Interviewer: What chemical problem does this site pose for a binder?

Designer: It mixes aromatic rings and other nonpolar groups with acids and amides, mostly on loops. A binder has to cover the greasy parts without leaving the polar ones stripped of water and short of partners. The target is a bacterial glutamine amidotransferase domain-containing protein, and the binder is a nanobody. All structures and binding outcomes here are computed, not measured.

Interviewer: The target sequence is: METKKTIAIINDPQVTLGSIQPNDIDQIFAWEIDWKSLSPKDNYIVLGGHMGAYDTEEFPYLTSEKKWLRKVIPLGTKILGICLGAQLIADAMGGKAYLSDEIEFGFKKLEFHNNYDFLSKFENLSVFVWHRDTFTLPPDAELIATSEFPQIFKLFNTFALQFHPEITKELFDIWYNNDISKKELSKFNISQVRTHLANNEELIANGMNKLYEDWKNLKL

The starting nanobody is: QVQLVESGGGLVQAGGSLRLSCAASGFTYIPPVMGWYRQAPGKQRELVAAIAFYGKTKYADFVKGRFTISRGNAKNTVYLQMNSLSVEDTAVYYCATGSPYGFDLDDMDYWGQGTQVTVSS

Modelled complex:
Amino acid sequence: METKKTIAIINDPQVTLGSIQPNDIDQIFAWEIDWKSLSPKDNYIVLGGHMGAYDTEEFPYLTSEKKWLRKVIPLGTKILGICLGAQLIADAMGGKAYLSDEIEFGFKKLEFHNNYDFLSKFENLSVFVWHRDTFTLPPDAELIATSEFPQIFKLFNTFALQFHPEITKELFDIWYNNDISKKELSKFNISQVRTHLANNEELIANGMNKLYEDWKNLKL
Amino acid sequence: QVQLVESGGGLVQAGGSLRLSCAASGFTYIPPVMGWYRQAPGKQRELVAAIAFYGKTKYADFVKGRFTISRGNAKNTVYLQMNSLSVEDTAVYYCATGSPYGFDLDDMDYWGQGTQVTVSS
Repeated sequence: METKKTIAIINDPQVTLGSIQPNDIDQIFAWEIDWKSLSPKDNYIVLGGHMGAYDTEEFPYLTSEKKWLRKVIPLGTKILGICLGAQLIADAMGGKAYLSDEIEFGFKKLEFHNNYDFLSKFENLSVFVWHRDTFTLPPDAELIATSEFPQIFKLFNTFALQFHPEITKELFDIWYNNDISKKELSKFNISQVRTHLANNEELIANGMNKLYEDWKNLKL
Repeated sequence: QVQLVESGGGLVQAGGSLRLSCAASGFTYIPPVMGWYRQAPGKQRELVAAIAFYGKTKYADFVKGRFTISRGNAKNTVYLQMNSLSVEDTAVYYCATGSPYGFDLDDMDYWGQGTQVTVSS
């Protein structure tokens, strides 16, 4: 039986796999990868970053990444996009990534519009969101869950998650300590978020690892 | 256990060259920005050159094309090639790393111990 590789595409060096088990996931860096070398038969996780999906002048590798996504998604490549990864998928496939007037930050319950077994944990769990950018859905995308913004959609064998199921206290501290947008976050209770992460870190990690294993084993 | 270790400083005659190296360890991620800053006696620490993970660079105006910053294959190493050195370049040179949003002193979270560069006339 052939076992497919899972490859994580890193868009931002400070936005890593987090709670996902890295010993069975190869990591590649979007700013230096040869996109032609990537097999559409492998599984991919497209990770987040601080840039917008449209910031292609400063981050030209995002243009190449979106071109690759446009090629492999219609071929049925199994992809899980997270945060910027979801926005890149939307923007590549005929939606539009854009800067919202509002920042969404903290733990939020999502409204689900469809059921998928591998997503079922998130139907009753608050998820961590941190984004100003959002997106319009590509044509033919299935909207699965929302906050005040789209949060989960499916297109072909690709699932896109705007929220951060991979979050850890360590990742949050890295992101918060280095984020120029700290001033925009002054209206939120940062201490409450840190406390929630600390109190629920194992639950969040177990949820992410269950998500990864179920996603990896999906028969699509 | 984050550490930044500089090397390559020393004494050089005016017009000469030096190559500084810095290795970062203890990070669970690629440092987003690495850079070189310098401090002469009695002066404030100032940017010399910095480089982002995706290759964007920034140089202080006084560099005037004489220095080149580069990132090593290991991603956690940065080099500064300094050519056409003058007495005004005499300083302690510090390696630093920090935020992806800028190259300013306030954006740097971690600093090395520094390496002395002395340029004699």

Numbering runs sequentially along each chain, without an antibody scheme, and the starting design is our initial reference. What happens on changing the binder's phenylalanine 53 to tryptophan, in CDR2?

Designer: Computed binding goes up, and this design becomes the reference. Phe53 rests against the target's Pro13 and Trp31. Trp53 keeps both, reaches the target's His50 and Phe59, and hydrogen-bonds to its Tyr61. The larger ring system probably fills the space better, and it brings an NH donor. Backbone hydrogen bonds also appear from binder Trp53 to target Trp31 and from binder Ile30 to target Pro13.

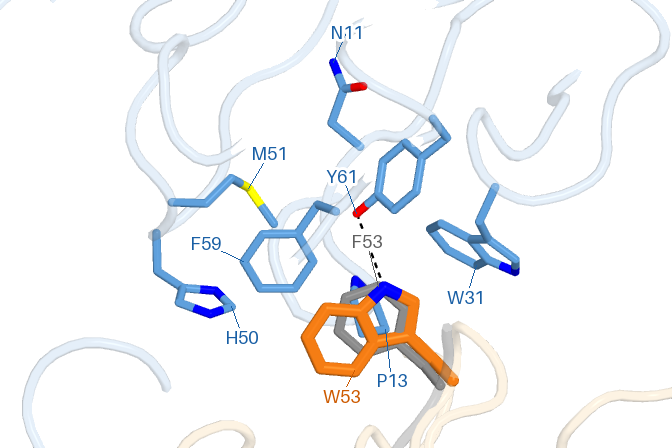
Phenylalanine 53 to tryptophan, with the old side chain gray, the new one orange, and target residues including Pro13, Trp31, His50, Phe59 and Tyr61 blue. Only one of the repeated predictions is pictured each time, with dashes for its possible hydrogen bonds; some don't hold up in repeat predictions, and the text doesn't count them.

Interviewer: What about tyrosine 29 to lysine, in CDR1?

Designer: That design is predicted to bind far more weakly, so Tyr29 stays. Its ring lies against the target's Gln14 and Ile174, and a flexible, charged chain may be a poor cover for that surface. The variant has no reliable predicted placement, so I cannot say what lysine touches.

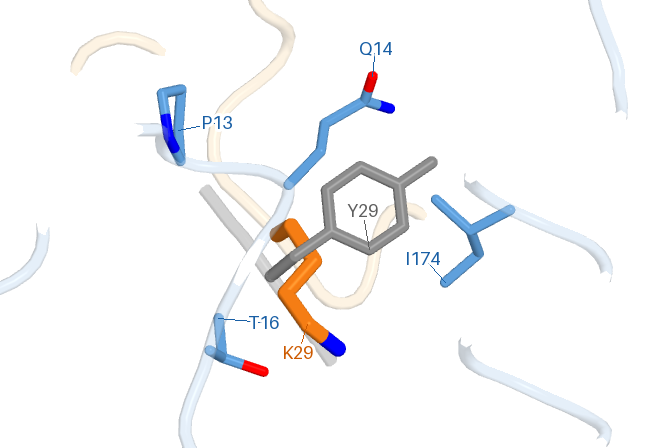
Tyrosine 29 to lysine, with target Pro13, Gln14, Thr16 and Ile174.

Interviewer: And lysine 56 to histidine, in CDR2?

Designer: Computed binding falls sharply, and the reference is unchanged. Lys56 forms a salt bridge with the target's Glu58. Histidine is shorter and mostly neutral, so it probably cannot supply that pairing, though this complex is too uncertain to show new contacts.

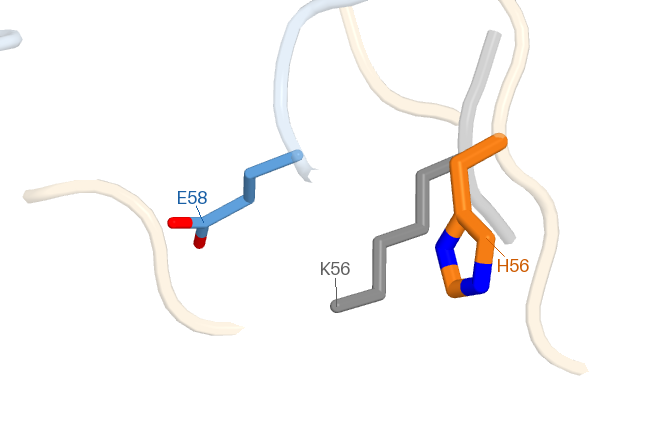
Lysine 56 to histidine, with target Glu58.

Interviewer: Suppose we combine tyrosine 29 to leucine, tyrosine 54 to methionine and tyrosine 101 to glutamine.

Designer: The prediction is much weaker binding, and none is kept. Each binding loop loses a ring. In the reference, Tyr29 covers target Gln14 and Ile174, Tyr54 meets target Phe59 and hydrogen-bonds to Glu58, and Tyr101 lies against target His50, Asn178 and Ile180. No dependable arrangement emerges for the variant, and the loss cannot be assigned to any one mutation.

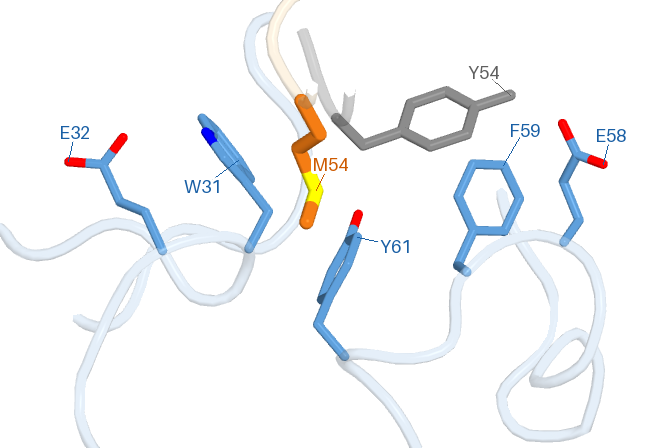
Tyrosine 54 to methionine, laid onto the reference pose, with target Trp31, Glu58, Phe59 and Tyr61.

Interviewer: How does tyrosine 101 to arginine fare, in CDR3?

Designer: It is predicted to bind more tightly and becomes the reference. Of the tyrosine's target neighbors, Arg101 keeps Ile180 and gives up His50 and Asn178, while the binder's framework Lys75 gains contact with target Phe29. Those contacts do not really explain the gain. A positive charge may suit this acidic site, but no new salt bridge appears.

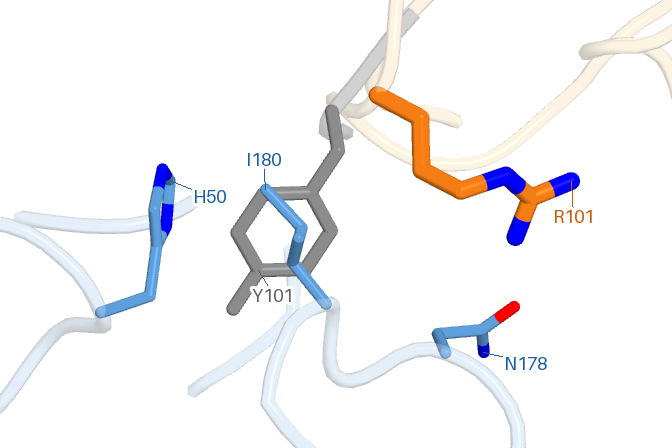
Tyrosine 101 to arginine, with target His50, Asn178 and Ile180.

Interviewer: What of serine 99 to asparagine, proline 100 to glycine and arginine 101 to tyrosine, all in CDR3?

Designer: Computed binding rises, and all three enter the reference. Where Ser99 touches target Asn178, Asn99 makes a backbone hydrogen bond to target Gln14. Gly100 gives up proline's contact with target His50 and only grazes Gln14 and Asn178. Tyr101 leaves arginine's partner, Ile180, to nestle among the target's Asp12, Gln14, His50 and Asn178, hydrogen-bonding to Asp12 and Gln14.

Glycine's flexibility may let the tyrosine settle differently, but no mutation is isolated here. The gain comes despite losing the backbone hydrogen bonds of binder Ile30 and Trp53, and the packing of binder Thr28 against target Glu170.

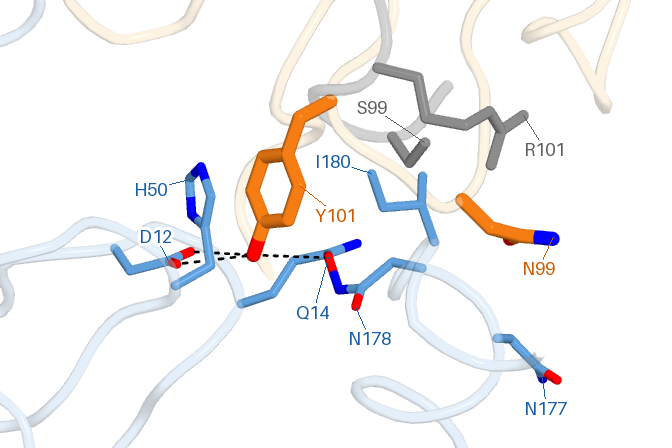
Arginine 101 to tyrosine and serine 99 to asparagine, with target Asp12, Gln14, His50 and Asn178.

Interviewer: Take tryptophan 53 to phenylalanine, glycine 98 to alanine and aspartate 107 to glycine together.

Designer: Predicted binding drops steeply, so the reference stands. Phe53 holds target Pro13 and Trp31 but loses His50, Phe59 and Tyr61. CDR3 positions 98 and 107 make no lasting target contact before or after, so any effect from them is probably indirect. Although hydrogen bonds form elsewhere, CDR1 loosens: Thr28 loses its bond to target Glu170, and Tyr29 leaves target Gln14 and Ile174.

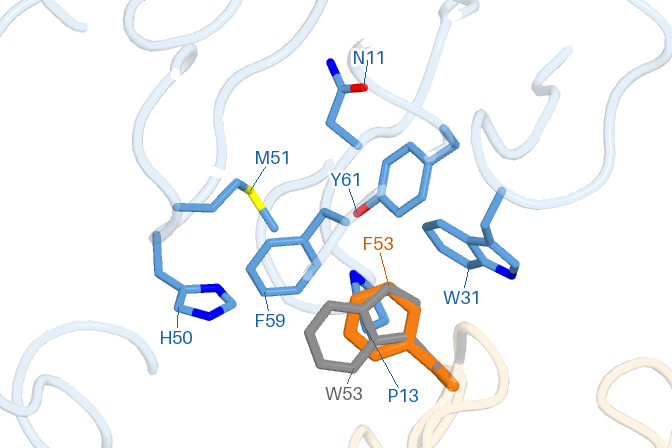
Tryptophan 53 to phenylalanine, with target Pro13, Trp31, His50, Phe59 and Tyr61.

Interviewer: And tryptophan 53 to phenylalanine alone?

Designer: Computed binding goes down, and Trp53 stays. Phenylalanine touches target Pro13, Trp31 and Tyr61 and makes a backbone hydrogen bond to Trp31, but misses His50, Phe59 and the hydrogen bond to Tyr61. This supports the value of the larger ring. The milder loss also suggests that the accompanying mutations add to the damage in the previous design.

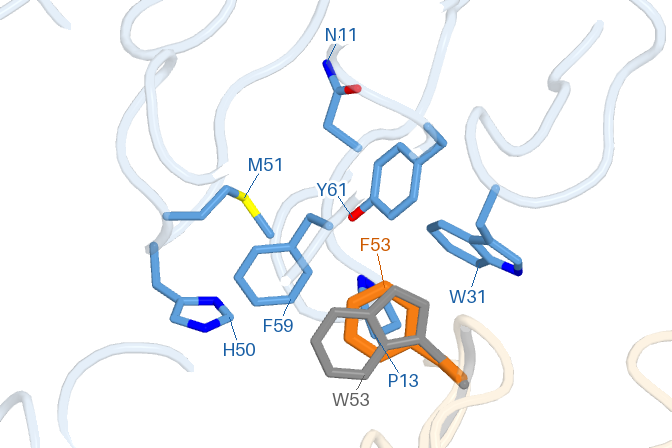
Tryptophan 53 to phenylalanine, among target Pro13, Trp31, His50, Phe59 and Tyr61.

Interviewer: What comes of tyrosine 54 to leucine, lysine 56 to histidine and glycine 100 to aspartate?

Designer: Much weaker binding is predicted, and the design is set aside. Leu54 touches the target's Trp31, Phe59 and Tyr61 but lacks tyrosine's hydrogen bond to Glu58, and His56 loses the salt bridge to that same acid. Asp100 merely brushes target Asn177 and Asn178. Abandoning Glu58 is a plausible cause, though binder Trp53 also loses contacts.

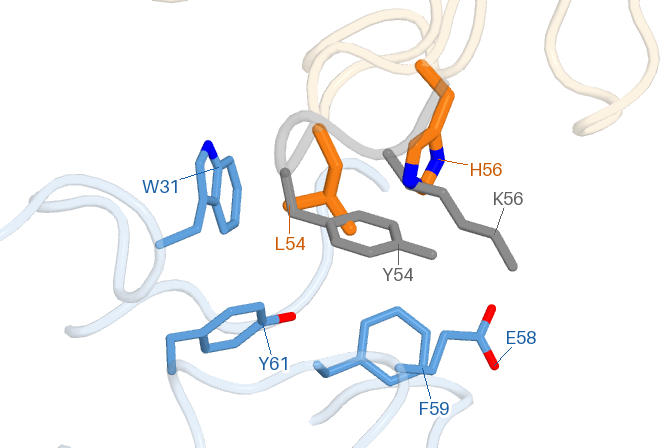
Tyrosine 54 to leucine and lysine 56 to histidine, with target Trp31, Glu58, Phe59 and Tyr61.

Interviewer: How about asparagine 99 to aspartate?

Designer: Computed binding goes down a long way, so Asn99 remains. The backbone hydrogen bond to target Gln14 survives, and the only contact lost is between binder Tyr101 and target Asn178. That hardly accounts for so large a drop. Since the side chains are nearly the same shape, I suspect the added negative charge is unwelcome on an acidic surface.

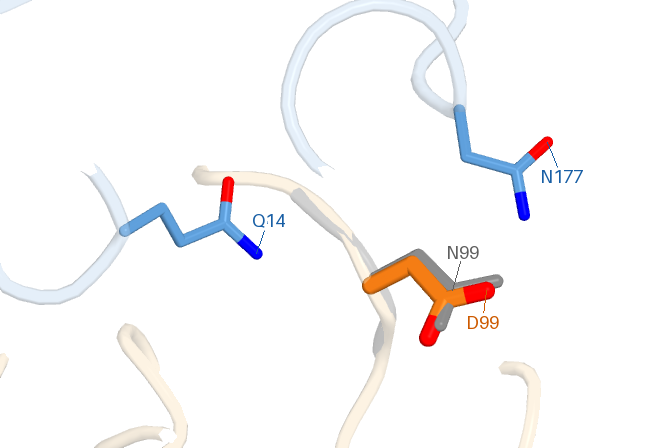
Asparagine 99 to aspartate, with target Gln14 and Asn177.

Interviewer: What does tyrosine 101 to arginine do in the present reference?

Designer: Here it is predicted to bind far more weakly, and Tyr101 is retained. Arginine only skims target Asp179, giving up the hydrogen bonds to Asp12 and Gln14 and the contacts with His50 and Asn178. Binder Lys56 also loses its salt bridge. The same mutation helps beside Ser99 and Pro100, so its effect depends on the surrounding loop, probably because tyrosine now has more to lose.

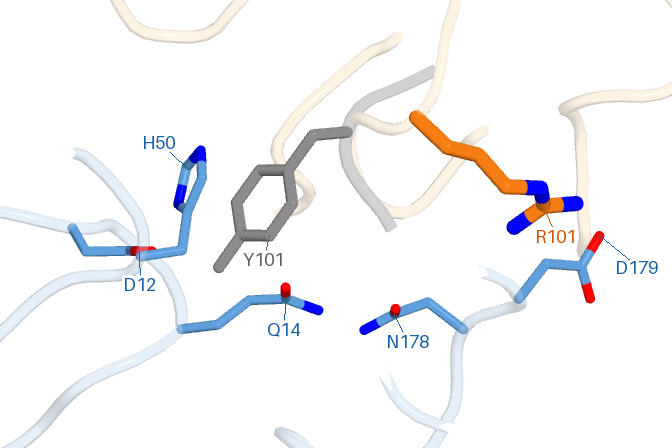
Tyrosine 101 to arginine, with target Asp12, Gln14, His50, Asn178 and Asp179.

Interviewer: Consider tryptophan 53 to tyrosine, glycine 100 to alanine and tyrosine 101 to phenylalanine.

Designer: Together they bring a large fall in computed binding, and none carries forward. Tyr53 still hydrogen-bonds to target Tyr61 but no longer reaches His50 or Phe59. Ala100 has no stable partner. Phe101, lacking the hydroxyl, loses the bonds to target Asp12 and Gln14 and touches only His50. Keeping rings at these positions seems insufficient, though the alanine could also be altering the loop.

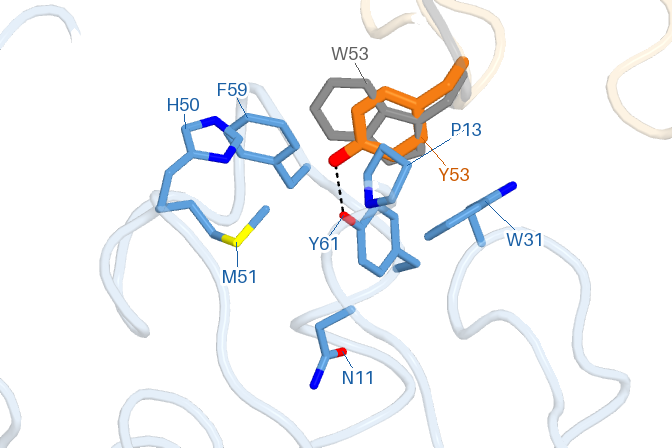
Tryptophan 53 to tyrosine, with target Pro13, Trp31, His50, Phe59 and Tyr61.

Interviewer: And tyrosine 29 to serine?

Designer: This design is predicted to bind more weakly, leaving the reference in place. Serine hydrogen-bonds to the backbone of target Pro13 but does not cover Gln14 and Ile174, and binder Thr28 loses its bond to target Glu170. The new bond apparently does not repay the loss of the ring.

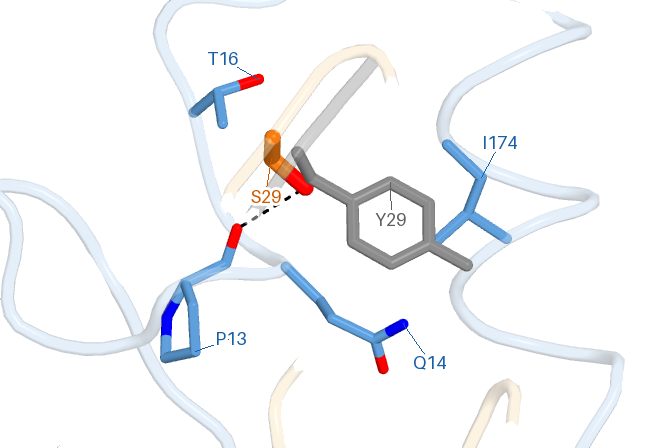
Tyrosine 29 to serine, with target Pro13, Gln14, Thr16 and Ile174.

Interviewer: What about tryptophan 53 to phenylalanine, lysine 58 to glutamate and asparagine 99 to serine?

Designer: Computed binding is much lower, so the reference holds. Phe53 again loses target His50, Phe59 and the bond to Tyr61, while Ser99 preserves the backbone bond to target Gln14. The binder's position 58, in CDR2, has no persistent contact with either side chain. Reversing its charge might repel the acidic target from a distance, but this design cannot separate that effect.

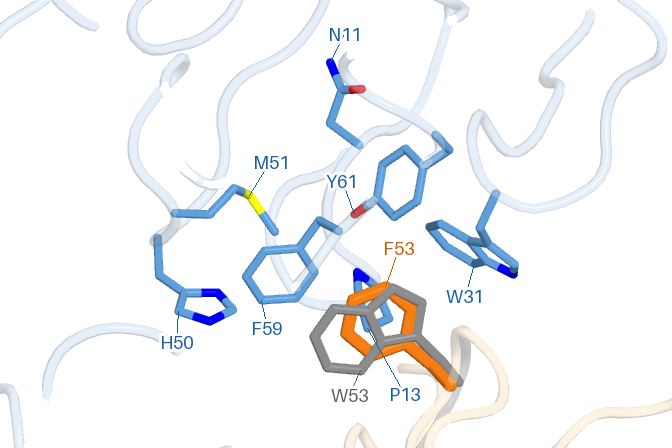
Tryptophan 53 to phenylalanine, shown with target Pro13, Trp31, His50, Phe59 and Tyr61.

Interviewer: How does tyrosine 54 to leucine do by itself?

Designer: It is predicted to bind much more weakly, and Tyr54 stays. Leucine keeps target Trp31 and Phe59 and adds Tyr61, but lets go of Glu58. Its binder neighbors suffer too: Lys56 loses the salt bridge, and Trp53 loses target His50 and its bond to Tyr61. The tyrosine appears to help hold this stretch of CDR2 in position.

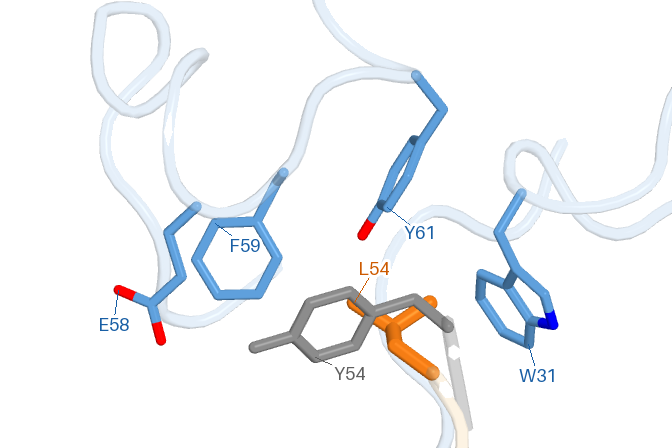
Tyrosine 54 to leucine, with target Trp31, Glu58, Phe59 and Tyr61.

Interviewer: Which design comes out best overall?

Designer: The one that differs from the start by phenylalanine 53 to tryptophan, serine 99 to asparagine and proline 100 to glycine. It is predicted to bind far more tightly than the start, with moderate confidence in the modelled interface.

Its sequence is: QVQLVESGGGLVQAGGSLRLSCAASGFTYIPPVMGWYRQAPGKQRELVAAIAWYGKTKYADFVKGRFTISRGNAKNTVYLQMNSLSVEDTAVYYCATGNGYGFDLDDMDYWGQGTQVTVSS

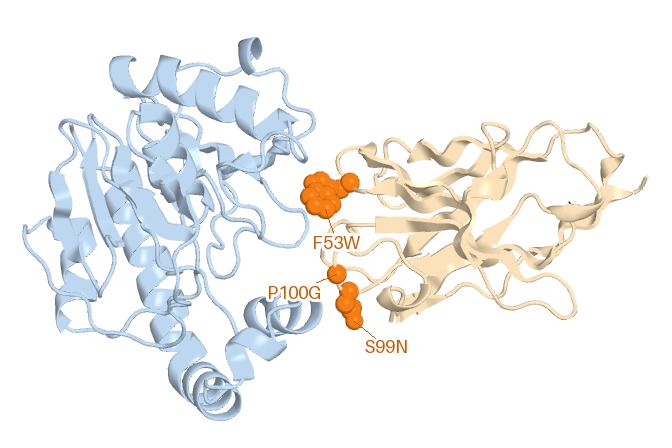
The whole final complex, with the target pale blue, the binder pale orange, and side chains that differ from the start as orange spheres.

Interviewer: So what does this target want from a binder?

Designer: The predictions favor aromatic side chains that can also hydrogen-bond. In CDR2, that means Trp53 spanning the target's Pro13, Trp31, His50 and Phe59 and bonding to its Tyr61, with Tyr54 and a positive Lys56 both engaging target Glu58. In CDR1, they favor Tyr29 over target Gln14 and Ile174. In CDR3, they favor neutral Asn99, Gly100 and Tyr101 as a set, with the tyrosine bonding to target Asp12 and Gln14.

They argue against a smaller ring at binder position 53, lysine or serine at 29, leucine at 54, histidine at 56 and aspartate at 99. Arginine at 101 is favored only beside Ser99 and Pro100, so that position is best chosen together with its loop.